Scientist: The starting design is an antibody Fv: VH: QVQLQESGPGLVKPSETLSLTCTVSGGSISRSFVFWGWIRQPPGKGLEWIGSIYHTGFASYNPSLKSRVTISVDTSKNQFSLKMNSMTAADTAVYYCAREELAYIPGSPHTPLAALDYWGQGTLVTVSS VL: QSALTQPPSVSGAPGQRVAISCTGSSANIGAGNYVHWYQQLPRTAPKLLIYGNSNRPSGVPDRFSGSQSGTSASLVITGLQPEDEADYFCQSEDNSLKATVFGTGTKVTVL

Its target is the inhibitor I9 domain of Arthroderma otae subtilisin-like protease 9: SYIVVMKGAVTEAEFKDHQVWASRIHRRSKRDGAADGLDGLKTTFDFQGFKAYCGTFDKESIERITRSSDVDYVEADRVVKM

This is the structural model for those sequences.
């Protein structure tokens, strides 16, 4: 499980485009069998400019997501309270 | 359970800088999707949000105060702090620290909850010469 | 010019129903942002009373209820008790200010 935090300059439109892109990466990884049992992007947050999402991704997918120019950092092994 | 305690001077001279620290116990300041906030209340008046900070250093501020406020976090001490420059008599207030829980309701298209679920007891700061 | 407006005071006799309005705008409550309510007993810190428009934290009696419609929210206290005499504040997020905003506050007096 991972938490992906976006850079402060990322706009609402760019955040939505990123979410589509990240979901596509997951679907390709799942099609290839690497992401069995994983859900991809699950929950998004936009709070006072703090833009983030959580999800379950395989290692290759999350490494690719981390390299996105829109991503500030990725946190791992966190419990998201709902 | 999580407890928050404000500390700092109760008296500040006009034009000087207020410095307050909030110590978090019974839980980690480094918890995901939790913001740590400062709120103030002038005597007999309402609540005013000053700002909040995430454990990684991302901070948000009340636009009316932003030019003179800095919030910081020290995860190694499980503390976060408020600095407010150029204090005046109008800044006399009880200052609270609080935890802002960024919860999401599954199936809802709405924004995060952002509820202030734990508060410190508050500390009165008086600005006087 | 507060983003969320509440009546300054309301009163009721023990056992009665009182309601507190929280009037916002399209930038906050009307944007779909949740409303939370806080009870502040005399000389104490605020305590979370209602979150997410209508949810009660553990330990809050069911005589407290919240609702939201349009750009406004309401806190209702039924079966009013003397210990309910306190200040009550609503809170939401304002998208225009990118800030947390509190209501102007309401003093509840038990007659």
């Amino acid at each position: 499980s991972y938490i992906v935090v976006m850079k402060g300059a990322v706009t609402e439109a760019e955040f939505k485009d990123h979410q589509v892109w990240a979901s596509r990466i997951h679907r390709r990884s799942k099609r290839d069998g690497a992401a069995d049992g994983l859900d991809g992007l699950k929950t998004t947050f936009d709070f006072q400019g703090f833009k983030a999402y959580c999800g379950t991704f395989d290692k290759e997918s999350i490494e690719r997501i981390t390299r996105s120019s829109d991503v500030d950092y990725v946190e791992a092994d966190r419990v998201v309270k709902m | 359970q999580v407890q928050l305690q404000e500390s700092g001077p109760g008296l500040v001279k006009p034009s000087e800088t207020l410095s307050l620290t909030c110590t978090v116990s019974g839980g980690s300041i480094s918890r995901s999707f939790v913001f740590w906030g400062w709120i103030r209340q002038p005597p007999g008046k309402g609540l005013e949000w000053i700002g909040s900070i995430y454990h990684t250093g991302f901070a948000s501020y009340n636009p009316s105060l932003k030019s003179r406020v800095t919030i910081s976090v020290d995860t190694s001490k499980n503390q976060f702090s408020l600095k407010m420059n150029s204090m005046t008599a109008a800044d006399t207030a009880v200052y609270y620290c609080a935890r802002e829980e960024l919860a999401y309701i599954p199936g809802s298209p709405h924004t995060p909850l952002a509820a202030l679920d734990y508060w410190g007891q508050g500390t009165l700061v008086t600005v006087s010469s | 010019q507060s983003a969320l407006t509440q009546p300054p005071s309301v009163s009721g006799a023990p056992g009665q129903r009182v309601a507190i309005s929280c009037t916002g705008s399209s930038a906050n409550i009307g944007a779909g942002n949740y409303v939370h309510w806080y009870q502040q007993l005399p000389r104490t810190a605020p305590k979370l009373l209602i979150y997410g428009n209508s949810n009660r934290p553990s330990g809050v009696p069911d005589r407290f209820s919240g609702s939201q419609s349009g750009t406004s929210a309401s806190l209702v206290i039924t079966g009013l008790q003397p210990e309910d005499e306190a200040d009550y504040f609503c809170q939401s997020e304002d998208n225009s200010l990118k800030a947390t905003v509190f209501g102007t506050g309401t003093k509840v007096t038990v007659l």

How do they fit together?

Colleague: Every structure and binding effect we discuss is computed, not measured. Numbering runs sequentially along each chain, without an antibody scheme. The Fv covers target strands bearing Phe45, Phe47 and Phe50, meeting these rings with VH Phe33, Phe35, Tyr54, Phe58 and Leu102, among others. VH Ser60, VL Glu93 and VL Thr100 hydrogen-bond to Gln48 in a target loop, while VH Thr56 and Ser32 bond to target Tyr73 and Glu75, respectively.

Scientist: Does VH p.Phe33Arg + p.Glu100Thr gain or lose affinity compared with the start?

Colleague: It gains predicted affinity and becomes the working design. VH Arg33 keeps the phenylalanine's contacts with target Ile3 and Phe45, trading the others for Cys54 and a salt bridge to Asp77. VH Thr100 lets go of target Phe47. The new charge pair plausibly helps, but either substitution could be responsible.

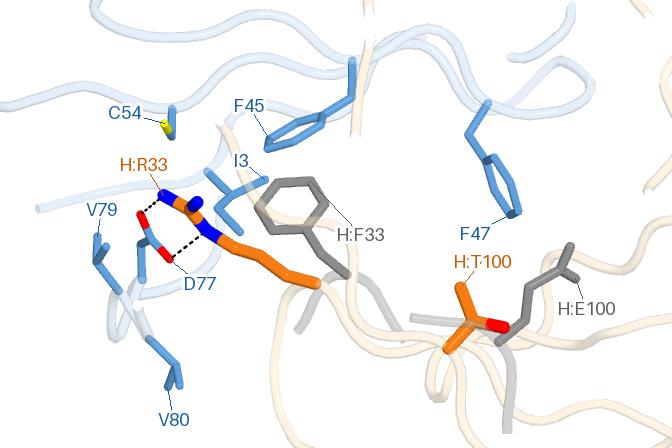
VH p.Phe33Arg + p.Glu100Thr, with old side chains gray, new ones orange, and target residues including Phe45, Phe47 and Asp77 blue. Only one of the repeated predictions is pictured each time, with dashes for its possible hydrogen bonds; the text counts only contacts that most of the models share.

Scientist: How does VH p.Phe35Ile + p.Thr56Arg + p.Ala114Gly + VL p.Tyr51Met rank against the working design?

Colleague: Below it in predicted binding, with a shifted pose. VH Ile35 still meets target Phe47 and Phe50, but VH Gly114 only grazes Phe47. VH Arg56 exchanges a hydrogen bond to target Tyr73 for a salt bridge to Asp72, and VL Met51 settles against target Met82. Thinner packing around target Phe47 may outweigh the additions.

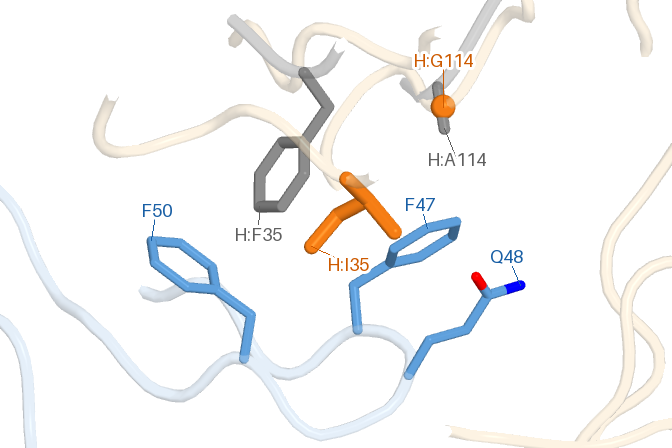
VH p.Phe35Ile + p.Ala114Gly beside target Phe47, Gln48 and Phe50.

Scientist: Would VH p.Phe58Gly raise or lower binding?

Colleague: Lower it sharply, the prediction says. The VH ring lies against target Gly49 and Phe50, whereas glycine makes no lasting contact. Covering this turn appears important.

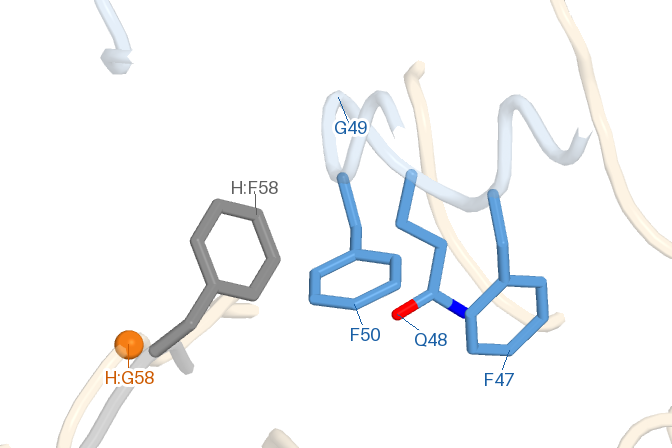
VH p.Phe58Gly beside target Gly49 and Phe50.

Scientist: Does VH p.Tyr54Val gain or lose affinity?

Colleague: It loses predicted affinity. Valine still touches target Phe50 but gives up tyrosine's packing and hydrogen bond with target Glu75. It is probably too short to serve both neighbours, and it has no hydroxyl.

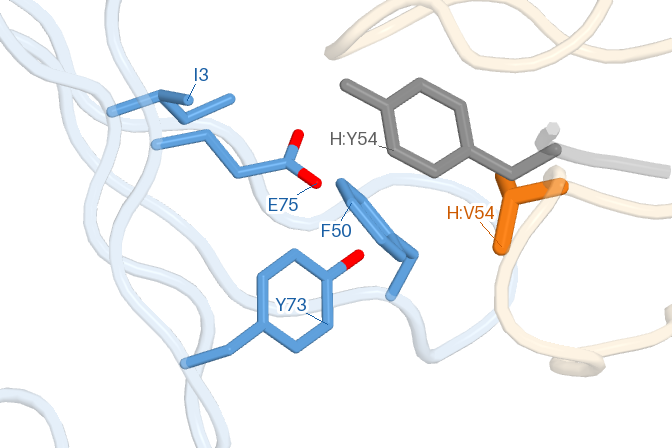
VH p.Tyr54Val near target Phe50 and Glu75.

Scientist: Where does VH p.Arg33Phe + p.Tyr54Phe + p.Leu113Ile + VL p.Tyr51Phe rank?

Colleague: Far below the working design, as modelled. VH Phe33 cannot form the salt bridge to target Asp77, nor VH Phe54 the hydrogen bond to target Glu75. VH Ile113 stays out of contact, and VL Phe51 meets target Met82. The pose shifts, and VH His55 and Thr56 lose their hydrogen bonds too, suggesting that the site's polar edge matters.

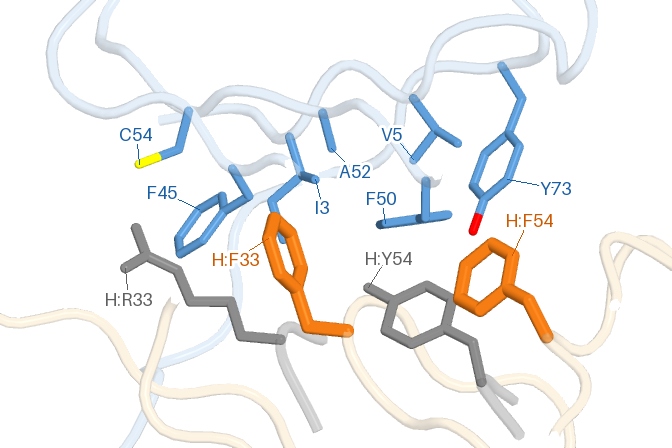
VH p.Arg33Phe + p.Tyr54Phe near target Ile3, Phe45, Phe50 and Tyr73.

Scientist: Would VH p.Phe58Leu + p.Leu102Asn + p.Ala103Ile + p.His110Phe raise or lower binding?

Colleague: It is expected to lower it greatly. This candidate has no reliable pose, so its contacts cannot explain why. Beforehand, VH Phe58 and Leu102 cover the target's phenylalanines, while VH Ala103 and His110 make little or no contact. Putting polar asparagine against those rings is one possible cost.

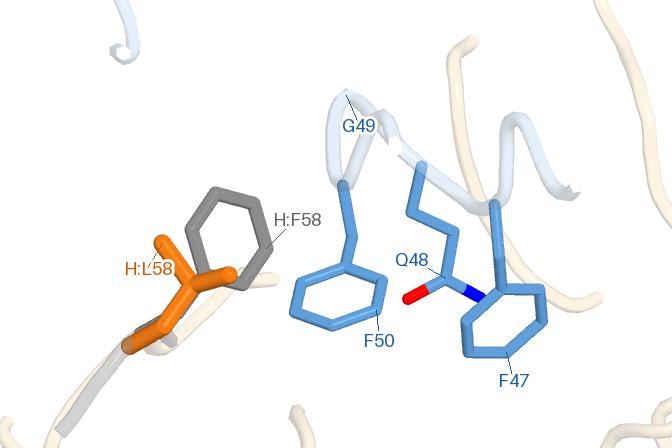
VH p.Phe58Leu overlaid on the earlier pose, near target Gly49 and Phe50.

Scientist: Does VH p.Phe35Gln + VL p.Lys98Arg gain or lose affinity?

Colleague: It loses a great deal of predicted affinity, and its placement is uncertain. In the working design, VH Phe35 rests against target Phe47 and Phe50, while VL Lys98 just brushes target Gln48. I suspect an amide suits that oily patch poorly, though the pair doesn't isolate it.

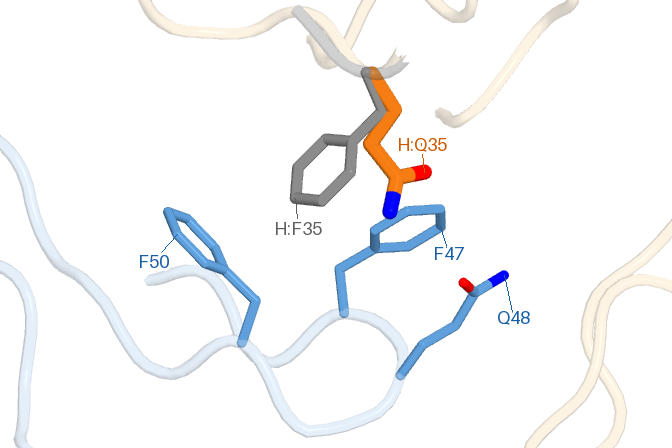
VH p.Phe35Gln overlaid on the earlier pose, near target Phe47 and Phe50.

Scientist: How does VH p.Arg33Ser + p.Phe58Tyr + p.Tyr104Asp + VL p.Tyr51Phe rank?

Colleague: Below the working design in computed binding. VH Tyr58 adds hydrogen bonds to the target backbone at Gln48 and Phe50. However, VH Ser33 loses the salt bridge and nearly all of arginine's packing, VH Asp104 leaves target Thr43, and VL Phe51 makes no stable contact. VH Tyr54 and His55 also release target Glu75. Those losses may mask a useful hydroxyl.

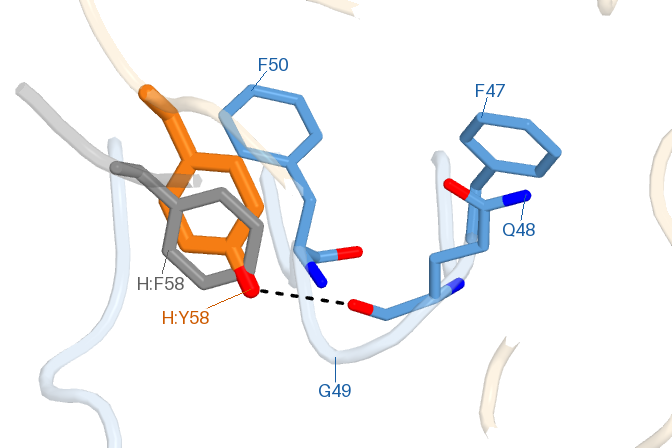
VH p.Phe58Tyr beside target Gln48, Gly49 and Phe50.

Scientist: Would VH p.Phe35Tyr + p.His55Asn raise or lower binding?

Colleague: Lower it steeply, by prediction, with no dependable pose to interpret. The added hydroxyl might be buried against target Phe47 and Phe50 without a partner, or asparagine might miss the bond VH His55 makes to target Glu75.

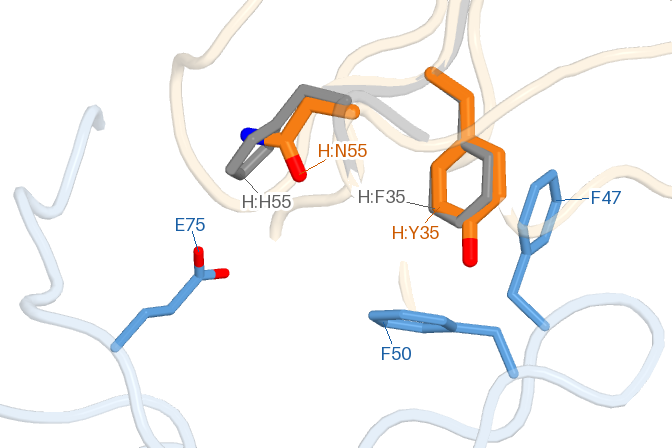
VH p.Phe35Tyr + p.His55Asn overlaid on the earlier pose, near target Phe47, Phe50 and Glu75.

Scientist: Does VH p.Thr100Gln gain or lose affinity?

Colleague: Neither; predicted affinity is about the same, and threonine stays. Glutamine reaches target Phe47, which threonine does not, but VH Pro112 slips off target Phe45. The changes may cancel.

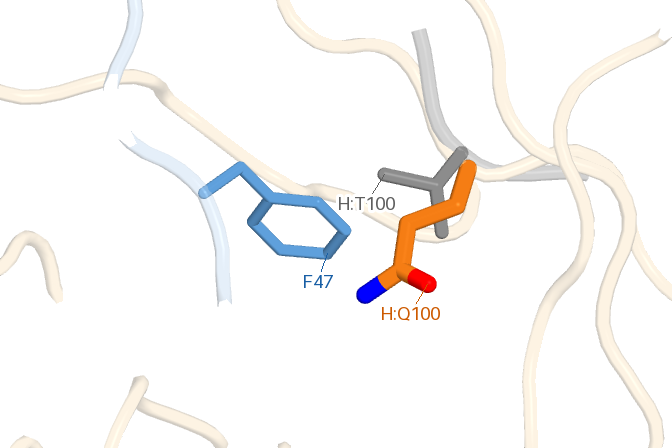
VH p.Thr100Gln beside target Phe47.

Scientist: Where does VH p.Arg33Leu + p.Phe58Tyr + p.Ala103Ser + VL p.Thr100Ser rank?

Colleague: Above the working design in predicted binding, so all four carry forward. VH Leu33 gives up the salt bridge yet still covers target Ile3 and Phe45, which serine did not. VH Tyr58 hydrogen-bonds to the target backbone at Gln48, Gly49 and Phe50 while keeping its ring on Phe50. VH Ser103 makes only glancing contacts, and VL Ser100 preserves the bond to target Gln48. My inference is that tyrosine pays off when the packing elsewhere survives, but no substitution is isolated here.

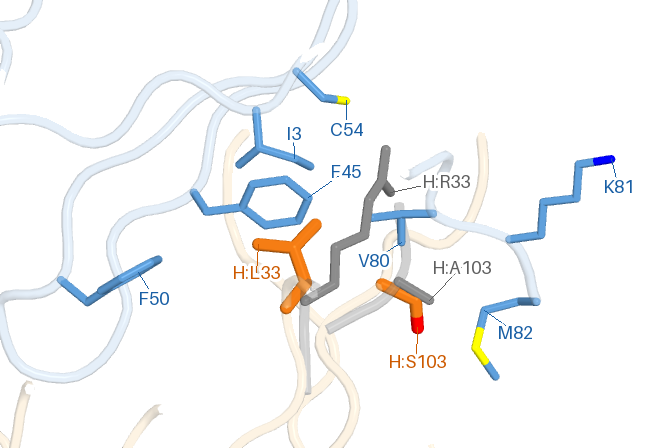
VH p.Arg33Leu + p.Ala103Ser near target Ile3, Phe45, Val80 and Met82.

Scientist: Would VH p.His55Tyr + p.Leu102Phe raise or lower binding?

Colleague: Lower it markedly, as computed. VH Tyr55 keeps the bond to target Glu75, and VH Phe102 still meets target Phe45 and Phe47. But the pose moves, breaking hydrogen bonds from VH Thr56 to target Tyr73 and from VH Tyr58 to the target's Phe50 backbone. The extra bulk may displace the Fv.

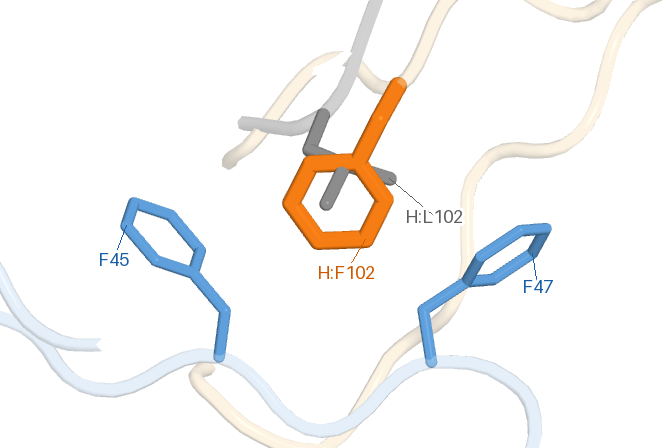
VH p.Leu102Phe beside target Phe45 and Phe47.

Scientist: Does VL p.Glu93Tyr gain or lose affinity?

Colleague: It suffers a large predicted loss. Glutamate lies against target Phe47 and hydrogen-bonds to Gln48, whereas tyrosine merely leans on Gln48. VL Ser100 and Lys98 lose their hold on that glutamine too, so the ring seems to disrupt a polar network.

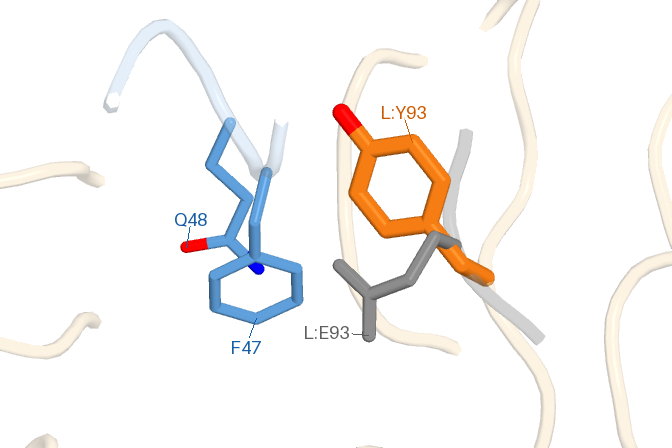
VL p.Glu93Tyr beside target Phe47 and Gln48.

Scientist: How does VH p.Glu101Trp rank?

Colleague: Below the working design, by prediction. A salt bridge to target Arg78 gives way to contact with target Met82. That hydrophobic contact apparently doesn't repay the lost charge pair.

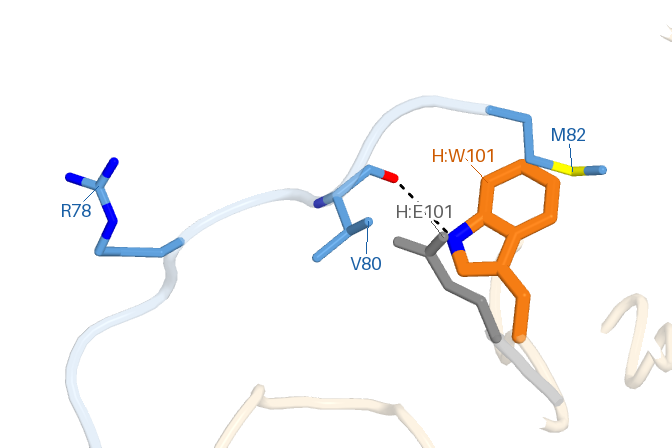
VH p.Glu101Trp near target Arg78, Val80 and Met82.

Scientist: Would VH p.Thr56Ile + p.Leu102Phe raise or lower binding?

Colleague: A large drop is expected. VH Ile56 still touches target Tyr73 but lacks the hydroxyl to bond with it. VH Phe102 adds contact with target Phe50, while VH Tyr58 loses its bond to the target's Gln48 backbone. Either substitution could contribute.

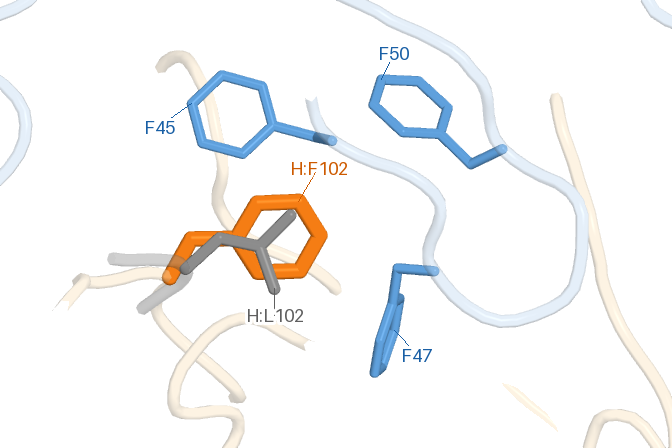
VH p.Leu102Phe among target Phe45, Phe47 and Phe50.

Scientist: Does VH p.Pro112Thr gain or lose affinity?

Colleague: It gains predicted affinity and joins the working design. Threonine retains proline's contact with target Phe45 and adds a hydrogen bond to the target's Asp46 backbone. Nearby, VH Pro109 now meets target Thr43 and bonds backbone to backbone with Thr44, while VH Leu102 reaches target Phe50. Unlike proline, threonine can donate hydrogen bonds, and it may let CDR-H3 settle along the strand.

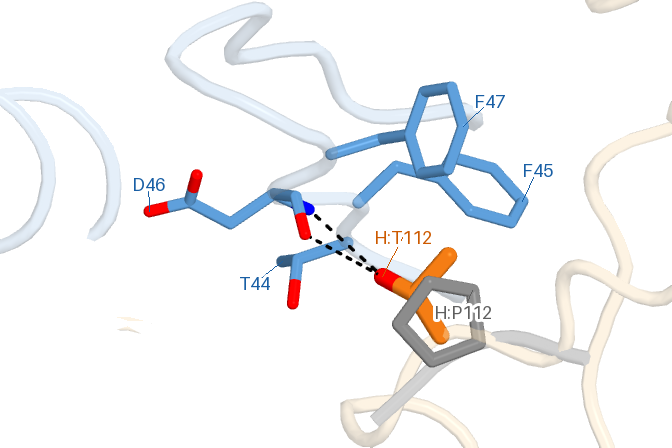
VH p.Pro112Thr beside target Thr44, Phe45 and Asp46.

Scientist: Where does VH p.Leu102Phe rank on its own?

Colleague: Far below the working design in modelled binding. It touches the same target phenylalanines as leucine, but VH Pro109 leaves target Thr43, VH His110 loses its bond to target Thr44, and VL Lys98 leaves target Gln48. The ring is probably too bulky, which fits both earlier candidates containing it.

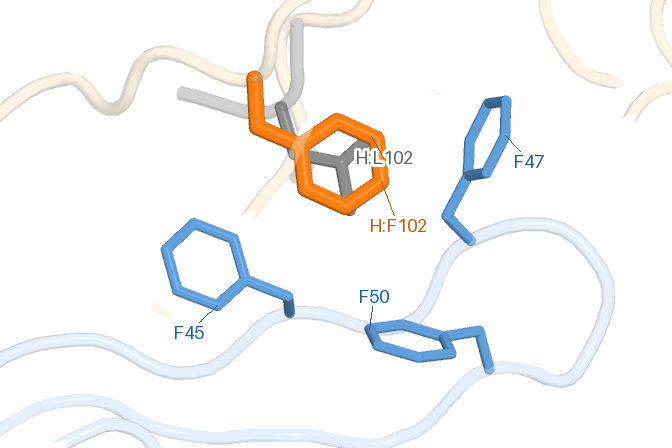
VH p.Leu102Phe near target Phe45, Phe47 and Phe50.

Scientist: Would VH p.Phe35Leu raise or lower binding?

Colleague: Lower it, the prediction says. Leucine still contacts target Phe47 and Phe50, but VH Tyr54 and His55 switch their hydrogen bonds from target Glu75 to Tyr73. The flat ring may help position its neighbours in a way a branched side chain cannot.

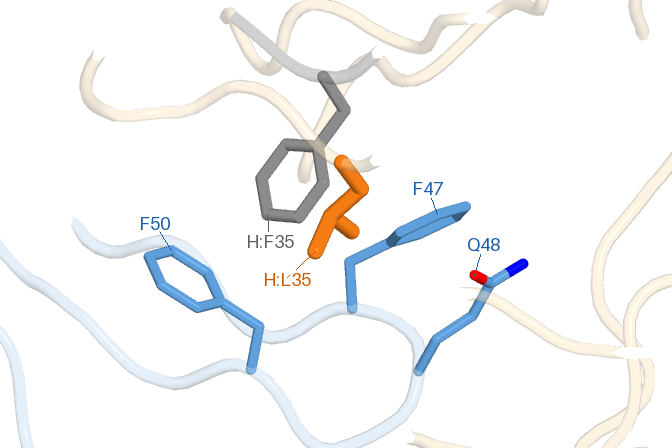
VH p.Phe35Leu beside target Phe47 and Phe50.

Scientist: Which design is best overall?

Colleague: The one carrying VH p.Phe33Leu + p.Phe58Tyr + p.Glu100Thr + p.Ala103Ser + p.Pro112Thr + VL p.Thr100Ser. It is predicted to bind far better than the start, with a confidently modelled interface. Its sequence is: VH: QVQLQESGPGLVKPSETLSLTCTVSGGSISRSLVFWGWIRQPPGKGLEWIGSIYHTGYASYNPSLKSRVTISVDTSKNQFSLKMNSMTAADTAVYYCARTELSYIPGSPHTTLAALDYWGQGTLVTVSS VL: QSALTQPPSVSGAPGQRVAISCTGSSANIGAGNYVHWYQQLPRTAPKLLIYGNSNRPSGVPDRFSGSQSGTSASLVITGLQPEDEADYFCQSEDNSLKASVFGTGTKVTVL

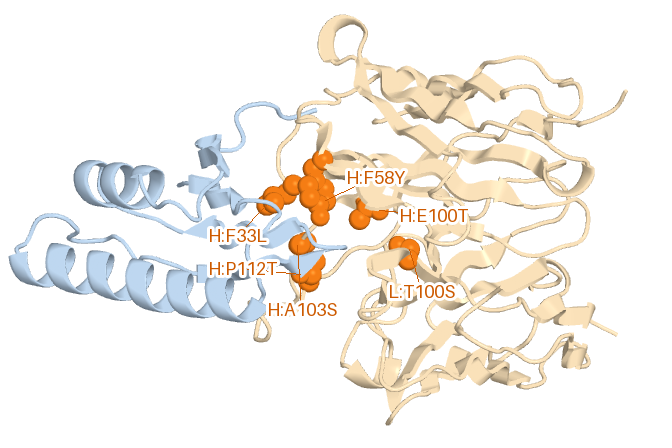
The final complex, with the target pale blue, the binder pale orange, and side chains that differ from the start as orange spheres.

Scientist: So what does this target want from a binder?

Colleague: The predictions favor a closely fitted hydrophobic cover for target Phe45, Phe47 and Phe50: phenylalanine at VH 35, leucine at VH 102, and a side chain at VH 33, such as leucine, long enough to reach target Ile3 and Phe45.

Around that core, they favor polar partners. VH Tyr58 and Thr112 combine packing with hydrogen bonds to the target backbone. VL Glu93 and Ser100 hold target Gln48, VH Tyr54 and His55 engage target Glu75, and VH Thr56 bonds to target Tyr73. Glutamate is also preferred to tryptophan at VH 101, near target Arg78.

They argue against removing the ring at VH 54 or 58, or introducing one at VH 102 or VL 93. Every candidate replacing VH Phe35 also fares worse. Added hydrophobic contact tends not to help predicted binding when it costs the surrounding hydrogen bonds.